Interviewer: The target is a TerB family tellurite resistance protein from Ignavibacteriota.

Target sequence: MELTYKDKSEFLRGFLTLIRKDGAICNYERKMALIIGRHFGFAEDFCIEALDTLLENEYISEAPPVFSNREVARYFISETYNILEQIHELSLAELKWLDSVSQANHIDRRNFPFLLQLSENY

Starting binder: DEEDYFSDQKKKIISFIKKSSKEILKKNGNSENKESILFRARVLLMLIDDALDDDDEEWYKLDSNKKLYEKLVRLKKELIDFLEKNQ

Predicted starting complex, target first:
């Protein structure tokens, strides 16, 4: 699987949007964002500044990321869930946002067992 | 036994480190999954570094935890070697 530059940028933006949903960013979330940035070749000082201003940064779009293909989108949804689930139970707001990423990339939420609970009331 | 000194969250992270590292190191590179595997390896290295660098507890000095500490150090080295071979 090959990621475009835009895919890498959307991955980082998407992760930053997700971790700020609850109004606070813990040390593990900060470190994970730095690892994502490093993995995709973003400058460390850029990522540090983005994290330092994240909660107040109205210029970071909260729209779900759209990736070049569904495989990259599945990768984003699965890996970001896996990372965060290790440190805390995801909130309903976080799960709904991940579901919106699935919808924006035309992926059936059945690909993600952790999203199935969002449809309990049908 | 050694994990009895850790919070429930840290126990979960340590268990995740052990399980996920074994899965990654068992797999030879697969081009379809290579990006995901390399990403997970980098995440695991960070988690191992955090577990090893918990200075507040100095947990590694307890004899009951020494085996776990040595296992984490070994996994770190194996994951570094894995990343060097597959990048």
């Amino acid at each position: 699987m090959e990621l475009t530059y835009k895919d890498k940028s959307e991955f980082l933006r998407g992760f930053l949007t997700l971790i700020r949903k609850d109004g606070a960013i813990c040390n593990y979330e900060r470190k994970m964002a730095l690892i994502i940035g490093r993995h995709f070749g973003f400058a460390e000082d850029f990522c540090i500044e983005a994290l330092d201003t994240l909660l107040e940064n109205e210029y970071i779009s909260e729209a779900p990321p759209v990736f070049s293909n569904r495989e990259v989108a599945r990768y984003f949804i699965s890996e970001t869930y896996n990372i965060l689930e290790q440190i805390h139970e995801l909130s309903l707001a976080e799960l709904k946002w991940l579901d919106s990423v699935s919808q924006a990339n035309h992926i059936d939420r059945r690909n993600f067992p952790f999203l199935l609970q969002l449809s309990e009331n049908y | 036994d050694e994990e009895d000194y850790f919070s429930d969250q840290k126990k979960k992270i340590i268990s995740f480190i052990k399980k996920s590292s074994k899965e990654i190191l068992k797999k030879n590179g697969n081009s379809e999954n290579k990006e995901s595997i390399l990403f997970r390896a980098r995440v695991l290295l960070m988690l191992i570094d955090d577990a090893l660098d918990d200075d507040d507890e100095e947990w590694y000095k307890l004899d009951s935890n020494k085996k776990l500490y040595e296992k984490l150090v070994r996994l770190k080295k194996e994951l570094i070697d894995f990343l060097e071979k597959n990048q």

All structures and binding outcomes here are computed predictions, not measurements.

In the first round, how does the R40S variant bind compared with the starting design, our reference?

Designer: It is predicted to bind far more weakly. Arg40, on the binder's second helix, packs against target Glu79 and forms a salt bridge with it. Serine is short and uncharged, and no reliable pose emerges, which suggests that this pairing anchors the binder.

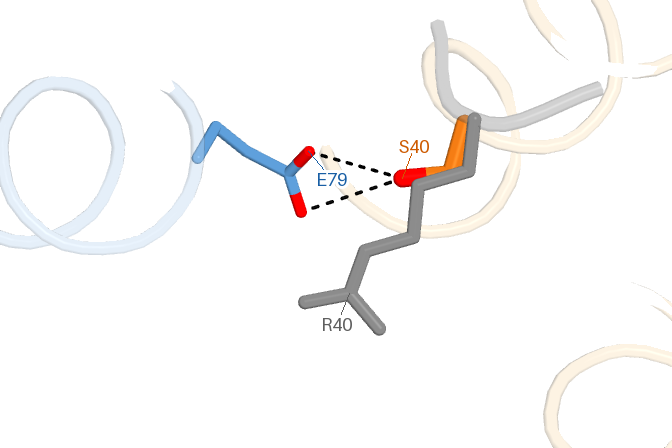
R40S beside target Glu79, with the old side chain gray, the new one orange and the target's residues blue. Here and below, any dashes link polar atoms that lie close in one sampled model; the text follows the consensus of the predictions, so the two can differ.

Interviewer: What's the verdict on M46G?

Designer: Favorable: predicted binding improves, making this the reference. Met46, on the binder's second helix, lies against target Lys31, Met32 and Ile35, while glycine only grazes Ile35. Binder Gln9 and Ile13 now reach target Tyr28, although some other contacts go. Removing bulk may let the helices settle better.

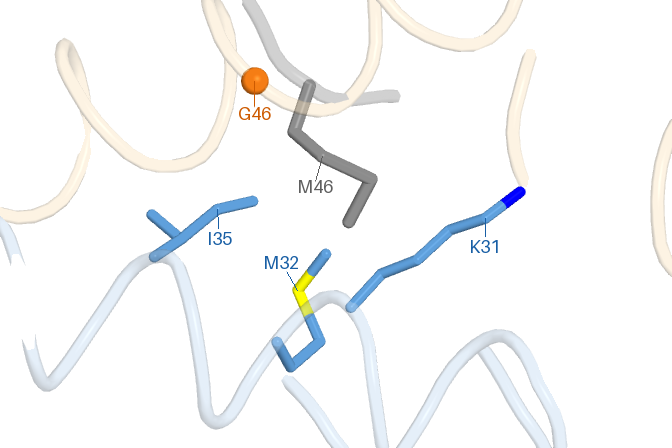
M46G with target Lys31, Met32 and Ile35.

Interviewer: What happens to binding if we go with E35L?

Designer: It gets much weaker in the prediction. Glu35, on the binder's second helix, rests against target Met1, Leu3 and Tyr75 and hydrogen-bonds to His39 and Tyr75. Leucine keeps only Met1 and Leu3, so hydrophobic contact alone seems insufficient.

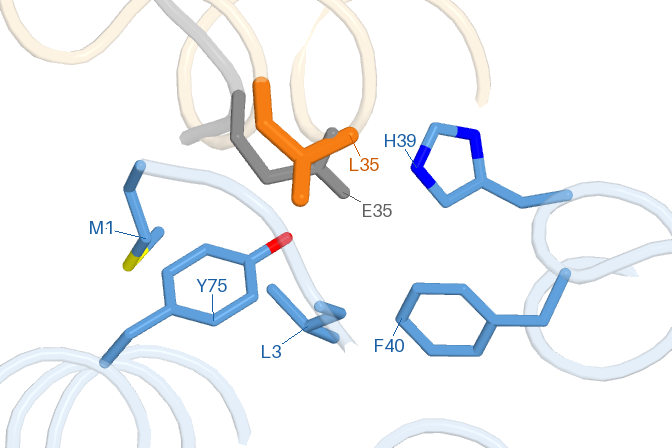
E35L with target Met1, Leu3, His39 and Tyr75.

Interviewer: Do F16M and D50N together leave binding better or worse than the reference?

Designer: Worse, as modelled. Position 16, on the binder's first helix, still touches target Gln86. Asn50, on its second, stays against target Lys31 but loses aspartate's salt bridge. Binder Gln9 and Lys12 also lose hydrogen bonds to the target backbone. Either substitution could be responsible.

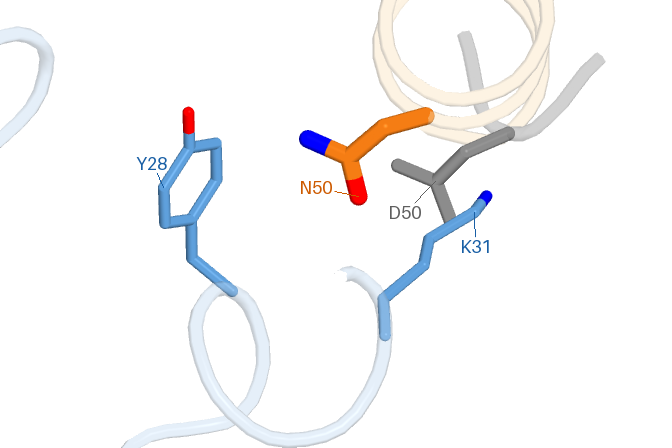
D50N with target Tyr28 and Lys31.

Interviewer: Would you expect V43L to help the binder engage the target?

Designer: No, predicted engagement is about the same, so the reference stays. On the binder's second helix, valine touches target Met32, whereas leucine touches Ile35 and Ile83. Binder Phe39 also loses target Phe11. It looks like an even trade of hydrophobic contacts.

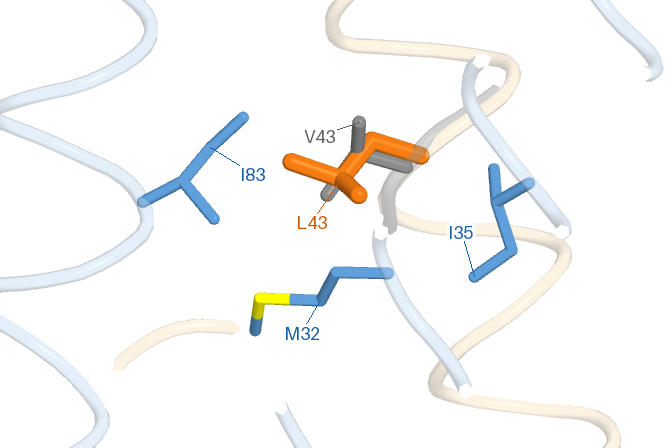
V43L with target Met32, Ile35 and Ile83.

Interviewer: Describe how the R40V variant binds compared with the reference.

Designer: Far more weakly, by prediction. The salt bridge to target Glu79 disappears, and the binder adopts a different pose, with its Val40 against target Phe46. Arginine again appears to help fix the orientation.

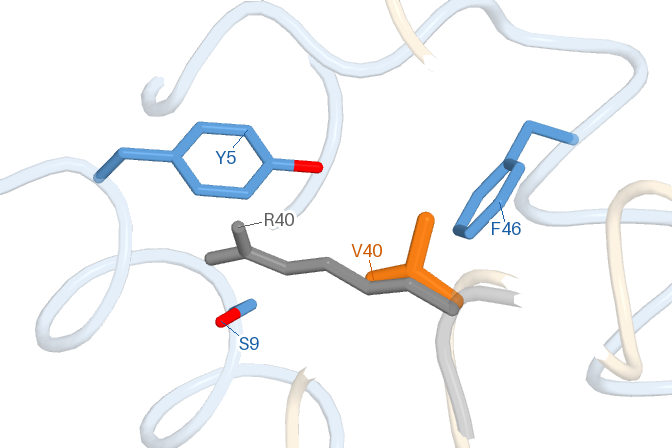
R40V with target Tyr5, Ser9 and Phe46, the old binder overlaid on the new pose.

Interviewer: What's the verdict on E35D?

Designer: Unfavorable, with much weaker predicted binding. Aspartate keeps the charge and the hydrogen bond to target Tyr75, but loses the His39 bond and the packing on Met1, Leu3 and Tyr75. Being one carbon shorter, it probably lacks the reach.

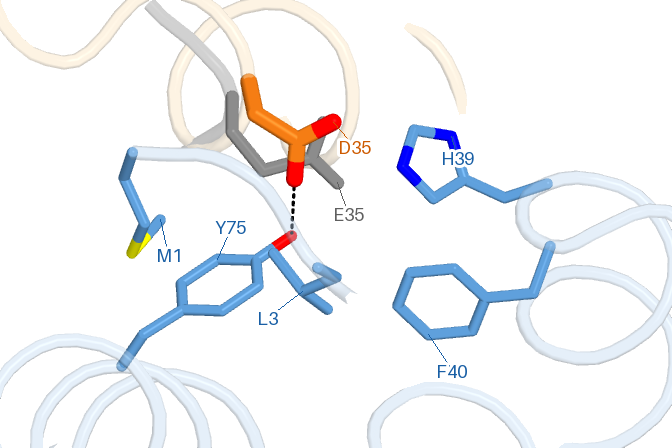
E35D with target Met1, Leu3, His39 and Tyr75.

Interviewer: What happens if we go with D50M?

Designer: Predicted binding improves, and D50M joins M46G in the reference. Methionine gives up the salt bridge to target Lys31 but lies against both that residue and Tyr28. Binder Leu47 also meets target Tyr28. A flexible nonpolar chain plausibly suits the aromatic ring and lysine's hydrocarbon stem.

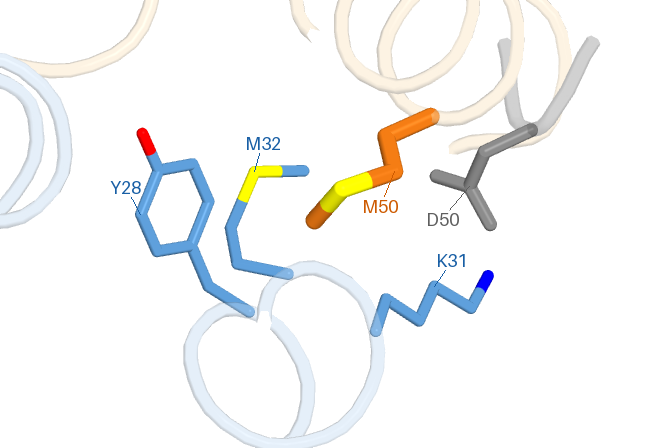
D50M with target Tyr28, Lys31 and Met32.

Interviewer: Tell me whether K12M with V43G leaves binding better or worse.

Designer: Far worse, with no dependable pose predicted. In the reference, Lys12 on the binder's first helix forms a salt bridge with target Glu85 and hydrogen-bonds to its backbone, while binder Val43 touches target Ile83. Losing the charge, the packing or both could explain it.

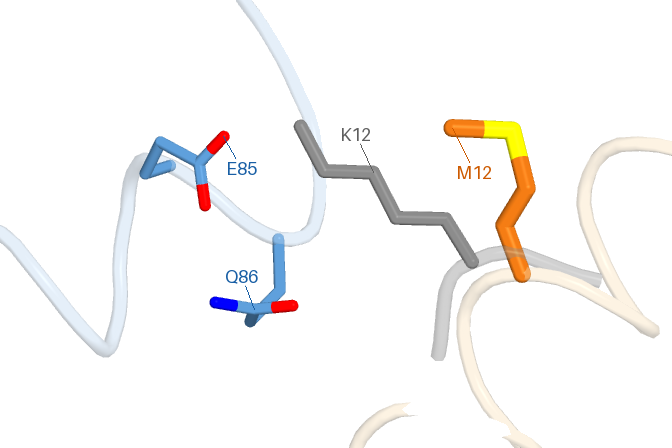
K12M with target Glu85 and Gln86, the variant overlaid on the earlier pose.

Interviewer: Would you expect Q9I with R42K to help?

Designer: No, the pair is expected to hinder engagement. Gln9, on the binder's first helix, hydrogen-bonds to the backbone of target Ile87, whereas isoleucine merely brushes Gln86 and Ile87. Binder Lys42, on the second helix, keeps arginine's hydrogen bond and packing with target His39. That points toward position 9 without isolating it.

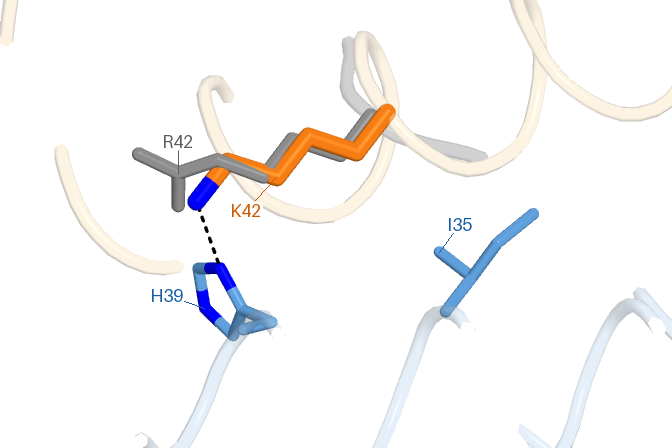
R42K with target Ile35 and His39.

Interviewer: How does a variant with Q9R and R40D compare with the reference?

Designer: It is predicted to bind far more weakly and cannot be placed with confidence. Binder Asp40 would face target Glu79, probably turning attraction into repulsion. Binder Arg9 might also disturb the hydrogen bond to target Ile87.

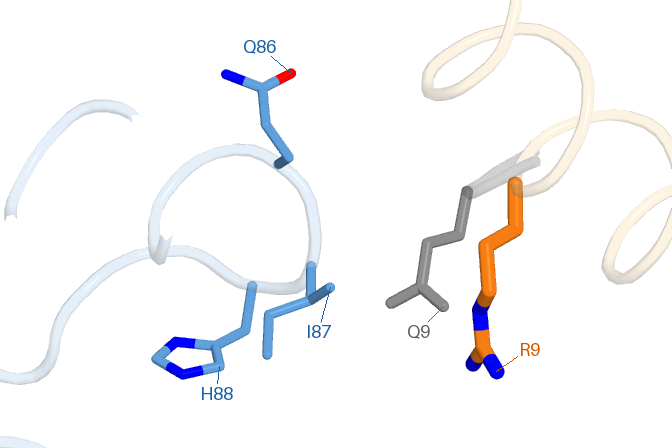
Q9R with target Gln86, Ile87 and His88, the variant overlaid on the earlier pose.

Interviewer: What's the verdict on F16Y?

Designer: Neutral. Computed binding is roughly unchanged, so the binder keeps Phe16. Tyrosine retains target Gln86 and adds packing and a hydrogen bond with Asn82, but binder Leu47 loses target Tyr28. The gain and loss may cancel.

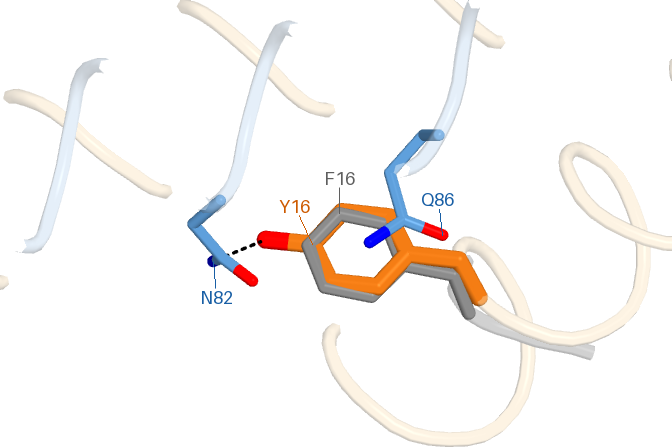
F16Y with target Asn82 and Gln86.

Interviewer: What happens with R40K and G46W together?

Designer: Predicted binding gets much weaker, with no trustworthy pose. Binder Gly46 sits close to target Met32 and Ile35, where tryptophan may not fit. Lysine keeps the positive charge but may pair less well with target Glu79. This round cannot separate the effects.

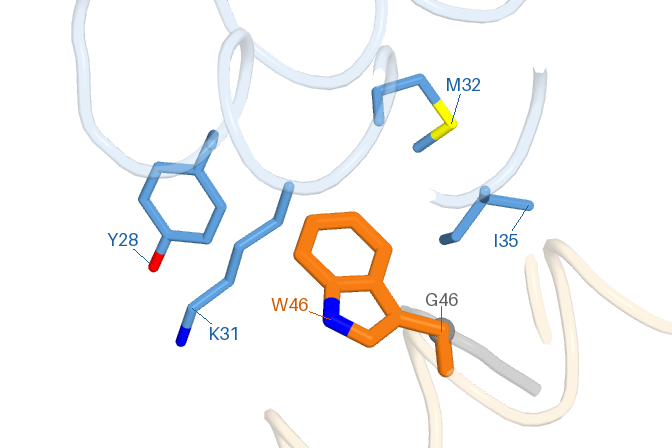
G46W with target Tyr28, Lys31, Met32 and Ile35.

Interviewer: Is binding better or worse with Y5F and E35Y?

Designer: Far worse, in the model. Tyr5, in a binder loop, hydrogen-bonds to the backbone of target Ile87, while phenylalanine makes no lasting contact. Binder Tyr35 lies against target Leu3, His39, Phe40 and Tyr75 and keeps the His39 bond, but loses Met1 and the Tyr75 bond. Either missing hydrogen bond could matter.

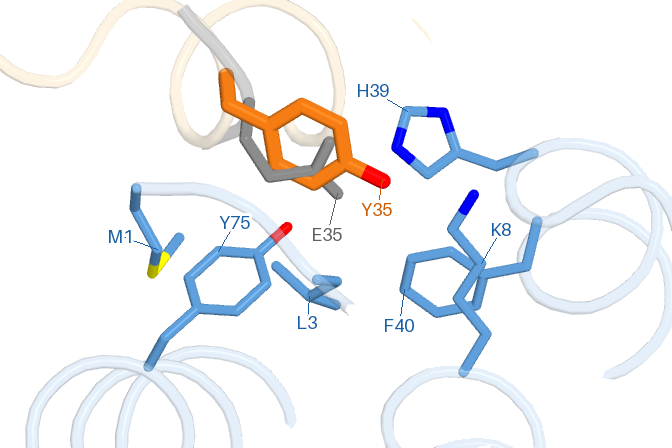
E35Y with target Met1, Leu3, His39, Phe40 and Tyr75.

Interviewer: Would you expect S36T with V43L to help?

Designer: Yes, the pair is predicted to help, and both enter the reference. Thr36, on the binder's second helix, touches target Tyr75 as serine does. Binder Leu43 spans target Met32, Ile35 and Ile83, where valine reaches only Ile83. Fuller packing may contribute, but V43L alone is neutral in an earlier background, so neither substitution gets sole credit.

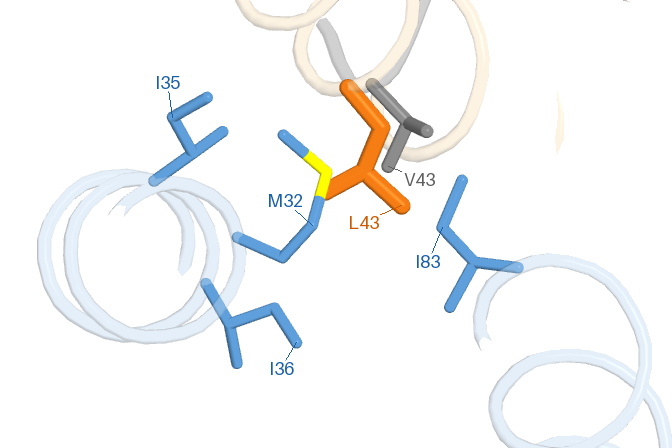
V43L with target Met32, Ile35, Ile36 and Ile83.

Interviewer: Describe how the variant with R42Q and D54K binds.

Designer: Far more weakly than the reference, by prediction, and its pose is uncertain. Glutamine may not reproduce binder Arg42's hydrogen bond and packing with target His39. Asp54, in a binder loop, has no stable target contact, but that does not rule out an effect.

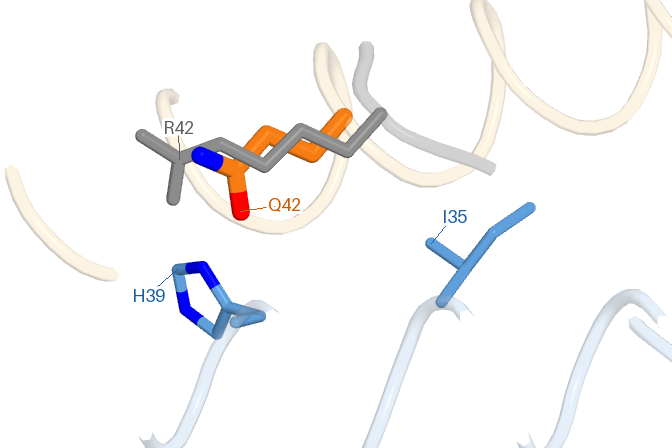
R42Q with target Ile35 and His39.

Interviewer: What's the verdict on E35D with G46A?

Designer: Unfavorable, with much weaker predicted binding and no convincing pose. E35D is already very costly alone, probably because it falls short of target Met1, Leu3 and His39. We therefore cannot tell whether alanine fits beside target Lys31, Met32 and Ile35.

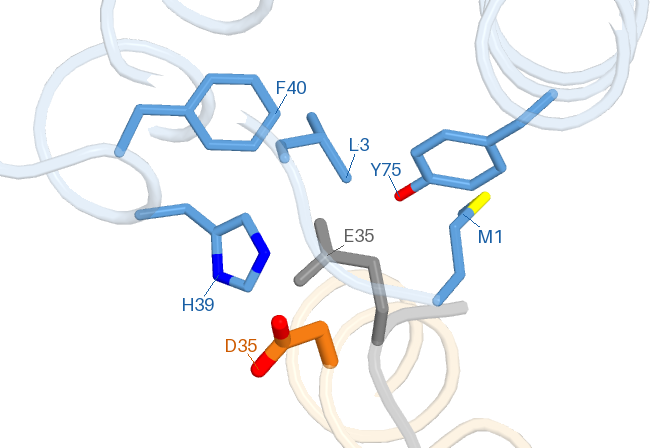
E35D with target Met1, Leu3, His39 and Tyr75.

Interviewer: What happens if we go with D54K alone?

Designer: Modelled binding gets much weaker. Neither side chain touches the target consistently, yet binder Gln9 and Lys12 lose their hydrogen bonds to the backbone of target Ile87 and Glu85. Local contacts don't explain this. It also means R42Q cannot be blamed for the earlier pair's result.

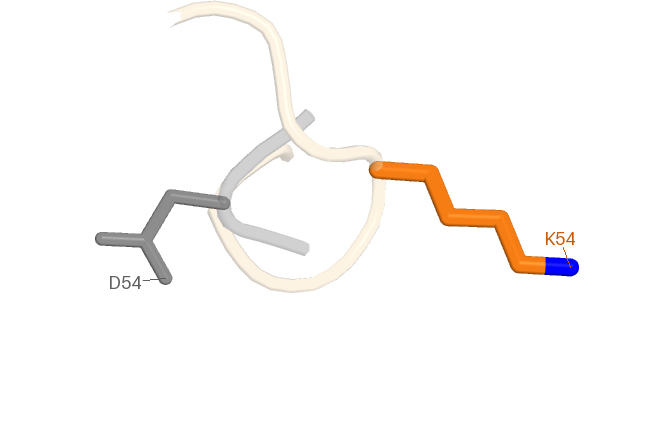
D54K, the old binder overlaid on the new pose, with no target residue near enough to draw.

Interviewer: Which design comes out best overall?

Designer: The one carrying S36T, V43L, M46G and D50M. It is predicted to bind far better than the starting design, with a confidently modelled interface.

Final sequence: DEEDYFSDQKKKIISFIKKSSKEILKKNGNSENKETILFRARLLLGLIDMALDDDDEEWYKLDSNKKLYEKLVRLKKELIDFLEKNQ

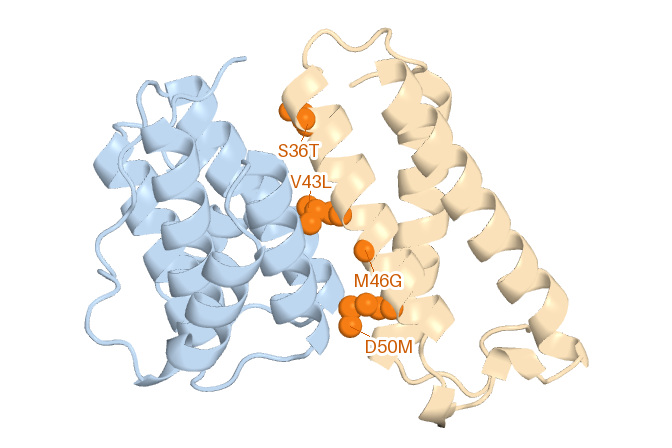
The final complex, with the target pale blue, the binder pale orange and side chains that differ from the start as orange spheres.

Interviewer: What does this target want from a binder?

Designer: The predictions favor polar anchors with enough reach on the binder's second helix: Arg40 for target Glu79, and Glu35 for target His39 and Tyr75. Binder Arg42 also bonds to target His39, and binder Phe39 nestles against target Phe11, Ile36 and Tyr75, though neither is tested alone.

Further along, they favor nonpolar packing with room to settle. That means methionine at binder position 50 for target Tyr28 and Lys31, and glycine over methionine at 46. Binder Leu43, favored together with Thr36, covers target Met32, Ile35 and Ile83. On the first helix, they favor keeping binder Gln9 and Lys12, which donate hydrogen bonds to the backbone of target Ile87 and Glu85.

They argue against removing binder Arg40's charge, shortening Glu35 or making it nonpolar, and reversing the charge of binder Asp54, even though it makes no steady contact with the target.